# Reshaping a nanobody against a RelE/ParE family toxin

The surface covered by the nanobody is mostly helical, with a short stretch of strand along one edge. Hydrophobic side chains run through it, flanked by several acidic ones. It belongs to a type II toxin-antitoxin system RelE/ParE family toxin from a Xanthomonadales bacterium.

Target sequence: MKVEITESAQADLEHGADYYLGAGGLALANRFVDDFERCLGLVASHPEIGSRWVARSRRLPLRQFPYSVVYRIDPEFVLILAIAHHRRDPTDIEKGLPT

Starting nanobody (VHH) sequence: QVQLVESGGGSAQPGGSLRLSCAVSGSSFRYLFLGWFRQAPGKQRELVARILSNPEVENYADSVKGRFTISRDNGWNTVYLQSNSLKPEDSAVYYCNVDVLGAENPQLERYWGQGTQVTVSS

Structure prediction before any mutation:
Amino acid sequence: MKVEITESAQADLEHGADYYLGAGGLALANRFVDDFERCLGLVASHPEIGSRWVARSRRLPLRQFPYSVVYRIDPEFVLILAIAHHRRDPTDIEKGLPT
Amino acid sequence: QVQLVESGGGSAQPGGSLRLSCAVSGSSFRYLFLGWFRQAPGKQRELVARILSNPEVENYADSVKGRFTISRDNGWNTVYLQSNSLKPEDSAVYYCNVDVLGAENPQLERYWGQGTQVTVSS
């Protein structure tokens, strides 16, 4: 299934990658991005793999980082809505999601 | 240090096509996003299309969906924008953009090309 990404989720990825670049250099940042790309491959092949979550979304956790890919299944594509740190308040994430 | 050189701009008739190219050069980077933005006179620079390093994940502005296609050549670090069904409102300076990790700074870095003009006659 085709995967698309919102500007908000792009910013989330940039912020997360930047954080790990500062914390552990390129090797750590690459692991974070690789783990996210693994999740993208999974939701593209198995759109219903993530647990149901707020606002008609689904959530798939990264394997090695405390983030989840928040996404929605549309008829023709999967839309990546956020890459949310597990400590973010769900109500703050929900407020940022498109209706 | 990352360098970006755009080419392929020019004039087109409505309904025509142009293929924009951006040659990306530099050392030892992880590309996070590669893309194209545009700016018409008196307007803010706006996203046209971006691609994440995973080849199936693309983002397009609503105004270009179905008409424009972003792609890349991983072997030569070139990003393309195939612009079909051009309209007068597509007239703008088009800028190539990359966001990279692993430059000498411990921060994500954003680079821009100098721009290439696209003009679609009204």

Residues are numbered sequentially along each chain, without an antibody numbering scheme. Every structure and binding outcome described here is computed rather than measured.

In the starting model, the nanobody's CDR1 lies against the target helices around Leu13, Glu14 and Val33. CDR2 reaches the strand at Val3 and Ile5, while CDR3 covers Ala17, Asp18 and Leu21. Each trial mutates the baseline, meaning the best nanobody so far, and is compared with it.

## Trial 1

Mutating Phe33 to Asn, Asn54 to Tyr and Leu101 to Val is predicted to impair binding severely. In the baseline, Phe33 of CDR1 rests against the target's Gln10, Leu13 and Glu14, and Leu101 of CDR3 against its Ala17 and Leu21. Asn54 of CDR2 only grazes target Glu37. The variant cannot be placed reliably. Shrinking two hydrophobic side chains is a plausible cause, but their effects cannot be separated from each other or from the tyrosine's.

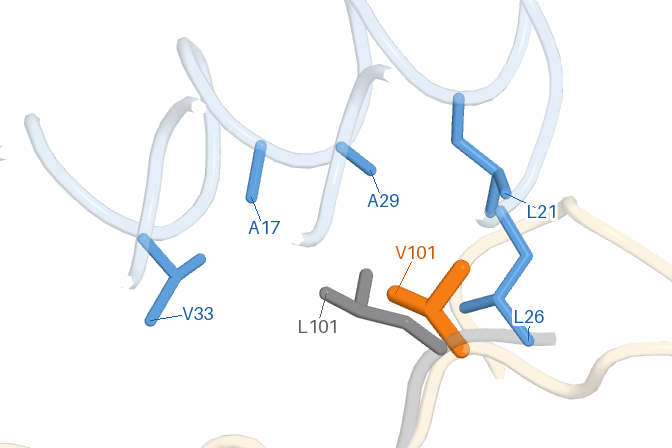
Leu101 to Val near target Ala17, Leu21 and Val33, with the variant laid onto the earlier pose, the old side chain gray, the new one orange and target residues blue. Only one of the repeated predictions is pictured each time, with dashes for its possible hydrogen bonds; some don't hold up in repeat predictions, and the text doesn't count them.

## Trial 2

Leu32 to His, in CDR1, is predicted to be strongly deleterious. The leucine sits against the target's Leu13, Glu14 and Val33, and with histidine the complex has no dependable orientation. A flat, polar ring is probably a poor substitute for an aliphatic side chain on this largely nonpolar patch.

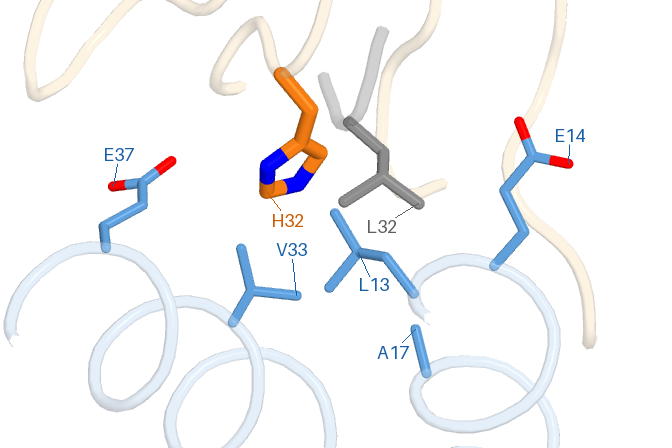
Leu32 to His beside target Leu13, Glu14 and Val33.

## Trial 3

Pro55 to Ala, in CDR2, is predicted to improve binding. Neither residue makes a persistent contact with the target, so the contacts do not explain the gain. Removing the proline ring may let the loop settle more comfortably. Ala55 joins the baseline.

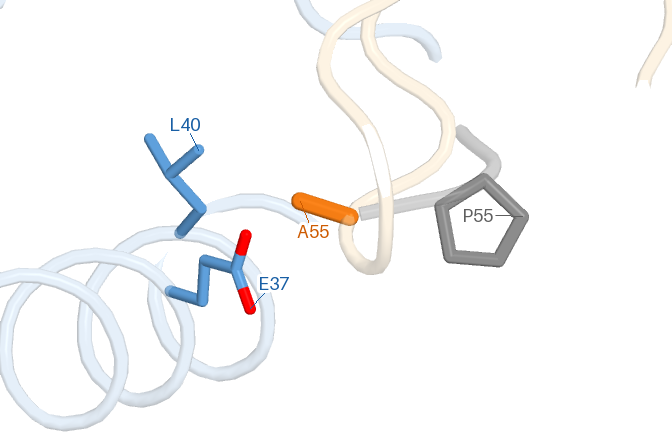
Pro55 to Ala near target Glu37 and Leu40, with the old binder laid onto the new pose.

## Trial 4

Together, Asn54 to Arg and Pro106 to Glu are predicted to be neutral. Asn54, which lies against target Glu37 in this baseline, gives way to an arginine that forms a salt bridge with target Asp34. In CDR3, Glu106 skims the target's Leu21 and Gly22 as the proline did, and also Gly25 and Leu26.

Elsewhere, the nanobody's Glu58 gains a backbone hydrogen bond with target Ile5, and its Asn59 bonds to Gln10, but framework Lys65 loses its salt bridge with Glu4. The exchange brings no net advantage, and neither mutation is kept.

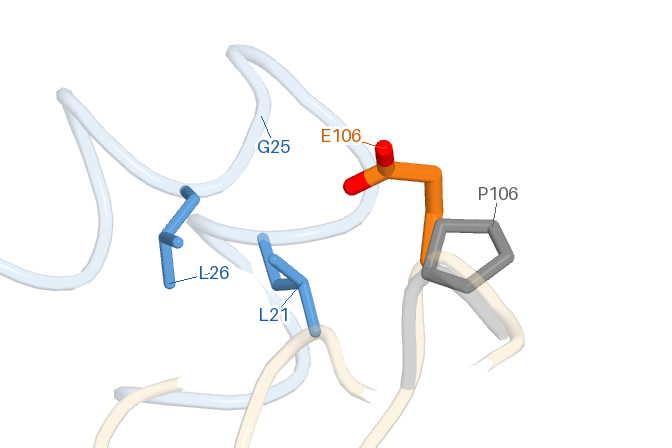
Pro106 to Glu near target Leu21, Gly25 and Leu26.

## Trial 5

The combination of Leu32 to Trp, Glu58 to His and Gln107 to Arg is predicted to impair binding greatly. No trustworthy pose emerges. Glu58 in CDR2 only brushes the target's Val3 and Glu4, and Gln107 in CDR3 its Asp18 and Leu21, whereas Leu32 is seated against Leu13, Glu14 and Val33. The bulky tryptophan is therefore the natural suspect, in keeping with the histidine result, although it is not tested alone.

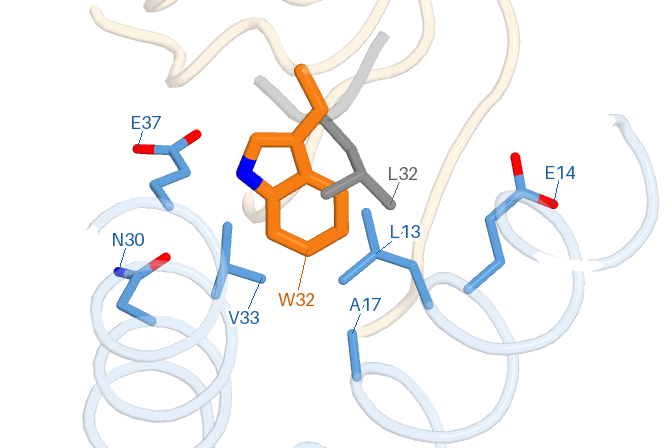
Leu32 to Trp among target Leu13, Glu14, Ala17 and Val33.

## Trial 6

Leu101 to Ile is predicted to be highly deleterious. Leucine covers the target's Ala17 and Leu21, while isoleucine keeps Leu21 but trades Ala17 for Leu26 and Ala29. The two are isomers, so hydrophobicity alone is not enough here. Moving the branch next to the backbone probably spoils the way CDR3 fits the helix.

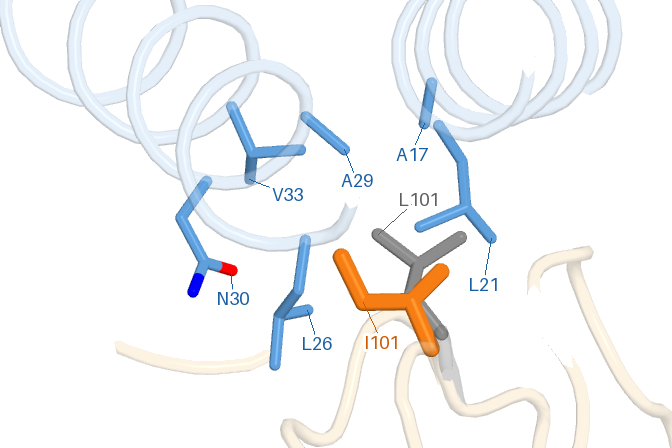
Leu101 to Ile among target Ala17, Leu21, Leu26 and Ala29.

## Trial 7

With Ser28 to Tyr and Arg30 to Lys, both in CDR1, binding is predicted to be heavily impaired. Ser28 has only a glancing contact with target Leu26. Arg30 does much more, lying along the target's Asn30 and Val33, hydrogen bonding to Asn30 and forming salt bridges with Asp34 and Glu37. The variant's position on the target is uncertain. Lysine keeps the charge but lacks the broad guanidinium group that can engage several partners at once. That may explain the loss, though the tyrosine could contribute.

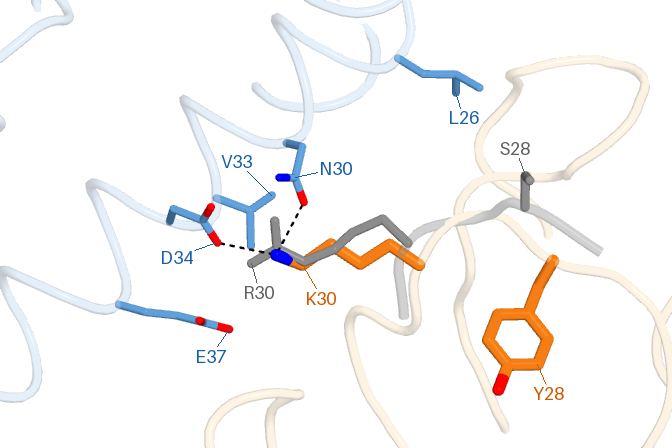
Arg30 to Lys and Ser28 to Tyr near target Leu26, Asn30, Asp34 and Glu37.

## Trial 8

On its own, Arg30 to Ser is predicted to impair binding severely. The model no longer settles on a credible complex. Serine is uncharged and presumably too short either to cover the target's Val33 or to reach its Asp34 and Glu37.

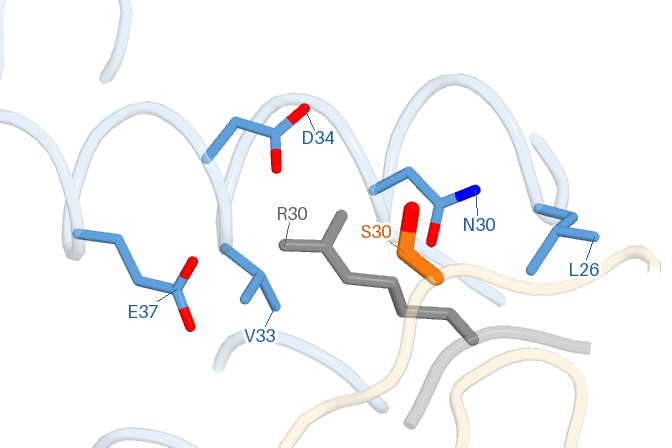
Arg30 to Ser opposite target Asn30, Val33, Asp34 and Glu37.

## Trial 9

Phe33 to Tyr, Asn54 to Ser and Val57 to Met are jointly predicted to be strongly deleterious. Tyr33 keeps the phenylalanine's contacts with the target's Gln10 and Glu14 but loses Leu13. Ser54 only grazes target Glu37, where asparagine made firmer contact. In CDR2, Met57 retains the valine's contacts with target Val3, Ile5 and Leu40, but not Glu4.

The nanobody's Pro106 now rests on target Leu21, while its Asn59 loses the hydrogen bond to the Ile5 backbone. A looser fit on both helix and strand may account for the result, with no single mutation identifiable as the cause.

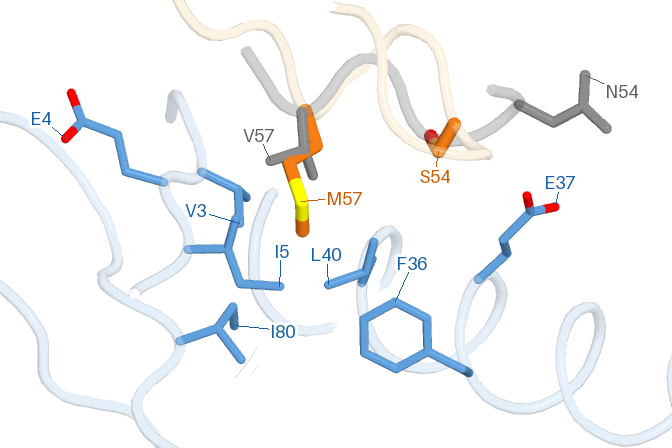
Val57 to Met and Asn54 to Ser near target Val3, Ile5, Glu37 and Leu40.

## Trial 10

Arg30 to Met is predicted to be highly deleterious. The variant has no reliable binding mode. Methionine could mimic the arginine's aliphatic stem against target Val33, but cannot form salt bridges with Asp34 and Glu37. A long side chain without the charged head appears insufficient.

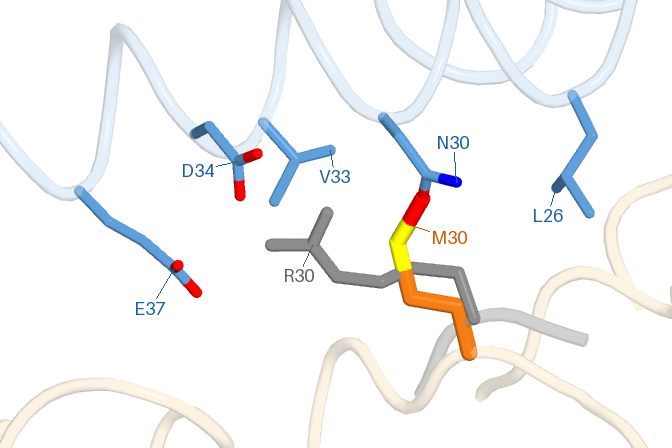
Arg30 to Met beside target Asn30, Val33, Asp34 and Glu37.

## Trial 11

Pairing Arg30 to Lys with Gly102 to Gln is predicted to impair binding greatly. Gly102, in CDR3, makes only marginal contact with target Leu21, and the variant cannot be positioned with confidence. Glutamine might crowd the loop. Still, Lys30 has now fared badly alongside two different mutations, which suggests that charge alone does not reproduce the arginine's hold on target Asn30, Asp34 and Glu37.

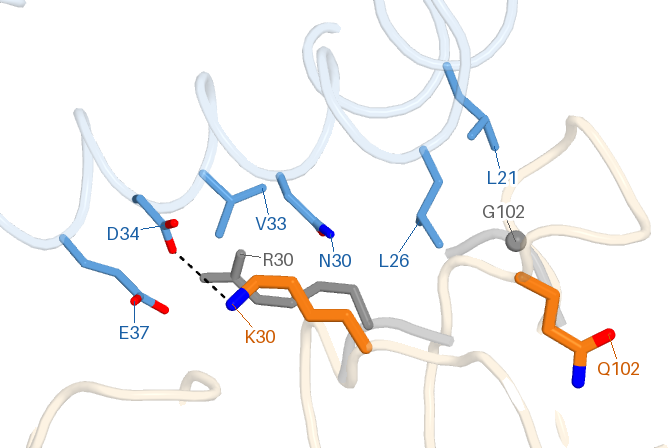
Arg30 to Lys and Gly102 to Gln near target Leu21, Asn30, Asp34 and Glu37.

## Trial 12

Val57 to Ala and Glu58 to Thr, in CDR2, are predicted to improve binding substantially. Ala57 stays against the target's Val3 and Ile5 but gives up Glu4 and Leu40. Where Glu58 merely brushed Val3 and Glu4, Thr58 makes backbone-to-backbone hydrogen bonds with Val3 and Ile5. The nanobody's Asn59 also hydrogen bonds to target Gln10.

This looks like CDR2 pairing with the target strand. A smaller residue at 57 may let the backbones approach, while threonine favors an extended conformation and removes a negative charge near target Glu4. The credit belongs to the pair, and both enter the baseline.

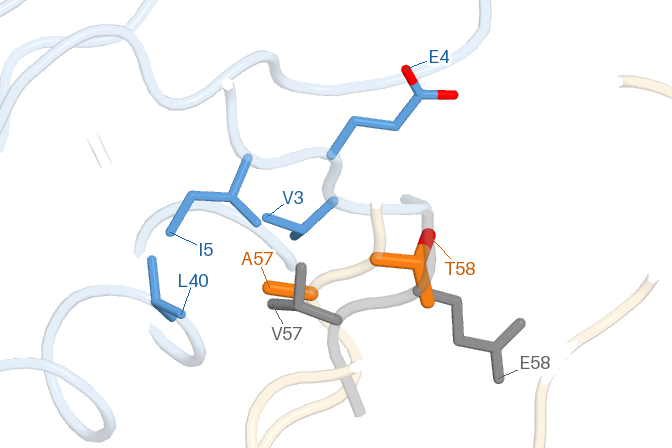
Val57 to Ala and Glu58 to Thr alongside target Val3, Glu4, Ile5 and Leu40.

## Trial 13

Asp99 to Met, in CDR3, is predicted to be strongly deleterious. The aspartate sits close to the like-charged target Glu14, and methionine replaces that apparent repulsion with direct packing. However, the nanobody's Arg50 in CDR2 loses its salt bridge with Glu14, though it gains packing against Gln10. Its Arg30 no longer packs against target Asn30, and its Leu101 leaves Ala17. The longer side chain seems to disturb more than it repairs.

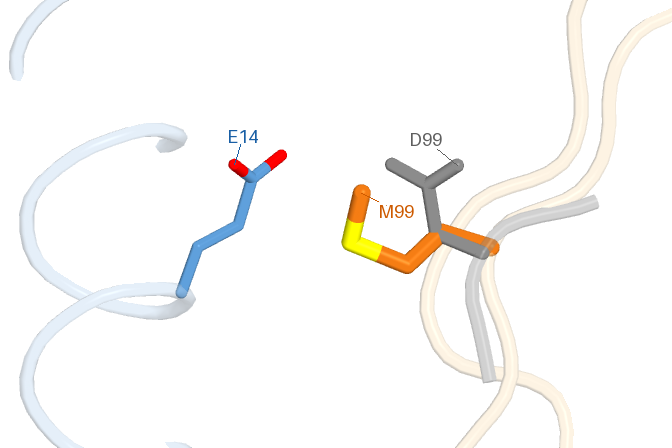
Asp99 to Met next to target Glu14.

## Trial 14

Taken together, Phe29 to Gly, Asn54 to Arg and Gln107 to Ser are predicted to be beneficial. All three are peripheral. Position 29 in CDR1 grazes target Leu26 before and after, as position 107 does Asp18 and Leu21. Arg54 lightly touches target Asp34 as well as the Glu37 that asparagine brushed. The nanobody's Leu108 loses its packing against Asp18.

These contacts offer no clear explanation. A positive charge near the acidic helix may help, although Arg54 brought no gain when paired with Glu106. All three mutations are carried forward.

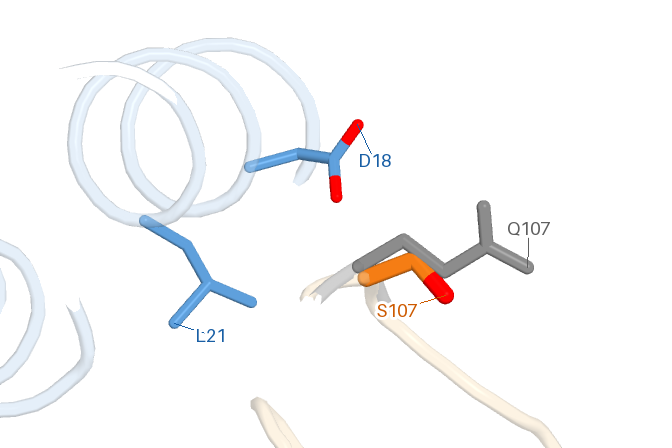
Gln107 to Ser near target Asp18 and Leu21.

## Trial 15

Arg30 to Ser, Arg50 to Gln and Leu101 to Met are predicted to impair binding severely. Ser30 keeps only the hydrogen bond to target Asn30. Gln50 still bonds to target Gln10 but cannot retain the salt bridge with Glu14. Met101 holds on to target Leu21 and exchanges Ala17 for Val33.

The nanobody's Ala57 and Asn59 also lose their contacts with target Ile5. Its Arg54 and Lys65 gain salt bridges with Glu37 and Glu4, respectively, and its Leu108 packs against Asp18 again, but these do not compensate. Ser30 was very damaging alone in an earlier baseline, so the cost of the other two mutations is unclear.

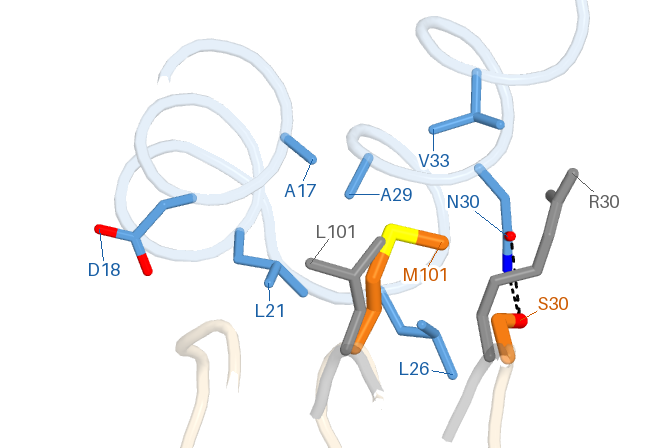
Leu101 to Met and Arg30 to Ser near target Ala17, Leu21, Asn30 and Val33.

## Trial 16

The prediction for Leu34 to Met, in CDR1, is neutral. Neither side chain engages the target consistently, so this conservative swap probably leaves the interface undisturbed. The baseline keeps leucine.

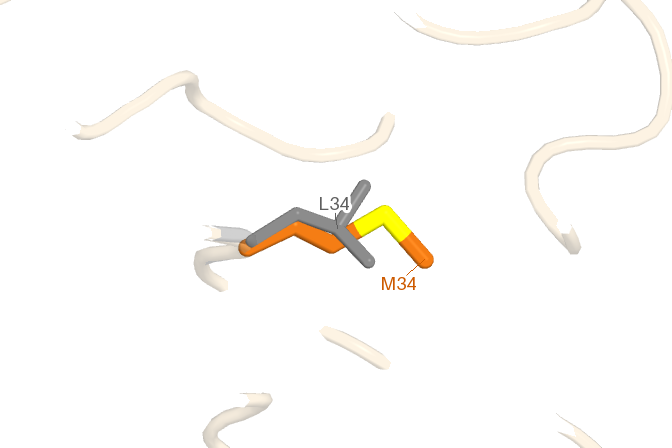
Leu34 to Met, with no target residue close enough to be drawn.

## Trial 17

Asp99 to Thr with Leu108 to Met, both in CDR3, is predicted to be neutral. Thr99 removes the like charge beside target Glu14 and makes only slight contact with it. Met108 lies against the target's Glu14 and Asp18, whereas leucine lay against Glu14 and hydrogen bonded to Asp18 through its backbone.

The nanobody's Leu47 gains contact with target Glu7, and its Arg110 a salt bridge with Glu14. Compact threonine seems easier to accommodate at 99 than methionine, but any benefit may be offset at 108. Neither mutation is retained.

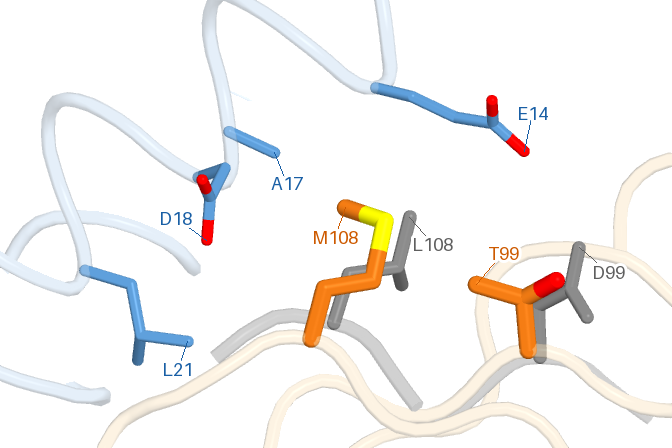
Leu108 to Met and Asp99 to Thr near target Glu14, Ala17, Asp18 and Leu21.

## The final design

The best design is the baseline from trial 14, carrying Phe29 to Gly, Asn54 to Arg, Pro55 to Ala, Val57 to Ala, Glu58 to Thr and Gln107 to Ser. It is predicted to bind far better than the starting nanobody, and its interface is modelled with confidence.

Final nanobody sequence: QVQLVESGGGSAQPGGSLRLSCAVSGSSGRYLFLGWFRQAPGKQRELVARILSRAEATNYADSVKGRFTISRDNGWNTVYLQSNSLKPEDSAVYYCNVDVLGAENPSLERYWGQGTQVTVSS

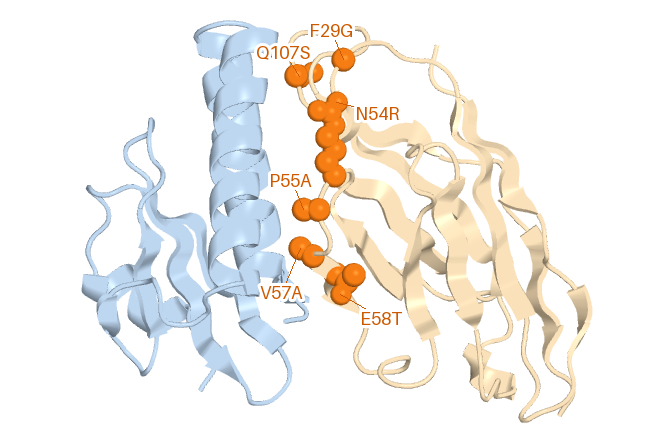
The whole final complex, with the target pale blue, the binder pale orange and side chains that differ from the start as orange spheres.

## What this target wants from a binder

On the helices, the predictions favor arginine at nanobody position 30, where it spans the target's Asn30, Val33, Asp34 and Glu37. They favor leucine at 32 against Leu13 and Val33, and leucine at 101 against Ala17 and Leu21. The nanobody's Phe33 and Arg50, which meet target Gln10 and Glu14, also look worth keeping, though they were changed only in combinations. Its Leu52, against target Phe36, is untested.

Along the strand, the predictions favor small Ala57 together with Thr58, whose backbone pairs with the target's Val3 and Ile5 while the neighboring Asn59 bonds to Ile5 and Gln10. Modelled gains also come from nanobody positions with little or no target contact.

The predictions argue against losing the guanidinium group at 30, putting histidine or probably any bulky ring at 32, reshaping the side chain at 101, and relieving the like charge at 99 with a long residue such as methionine.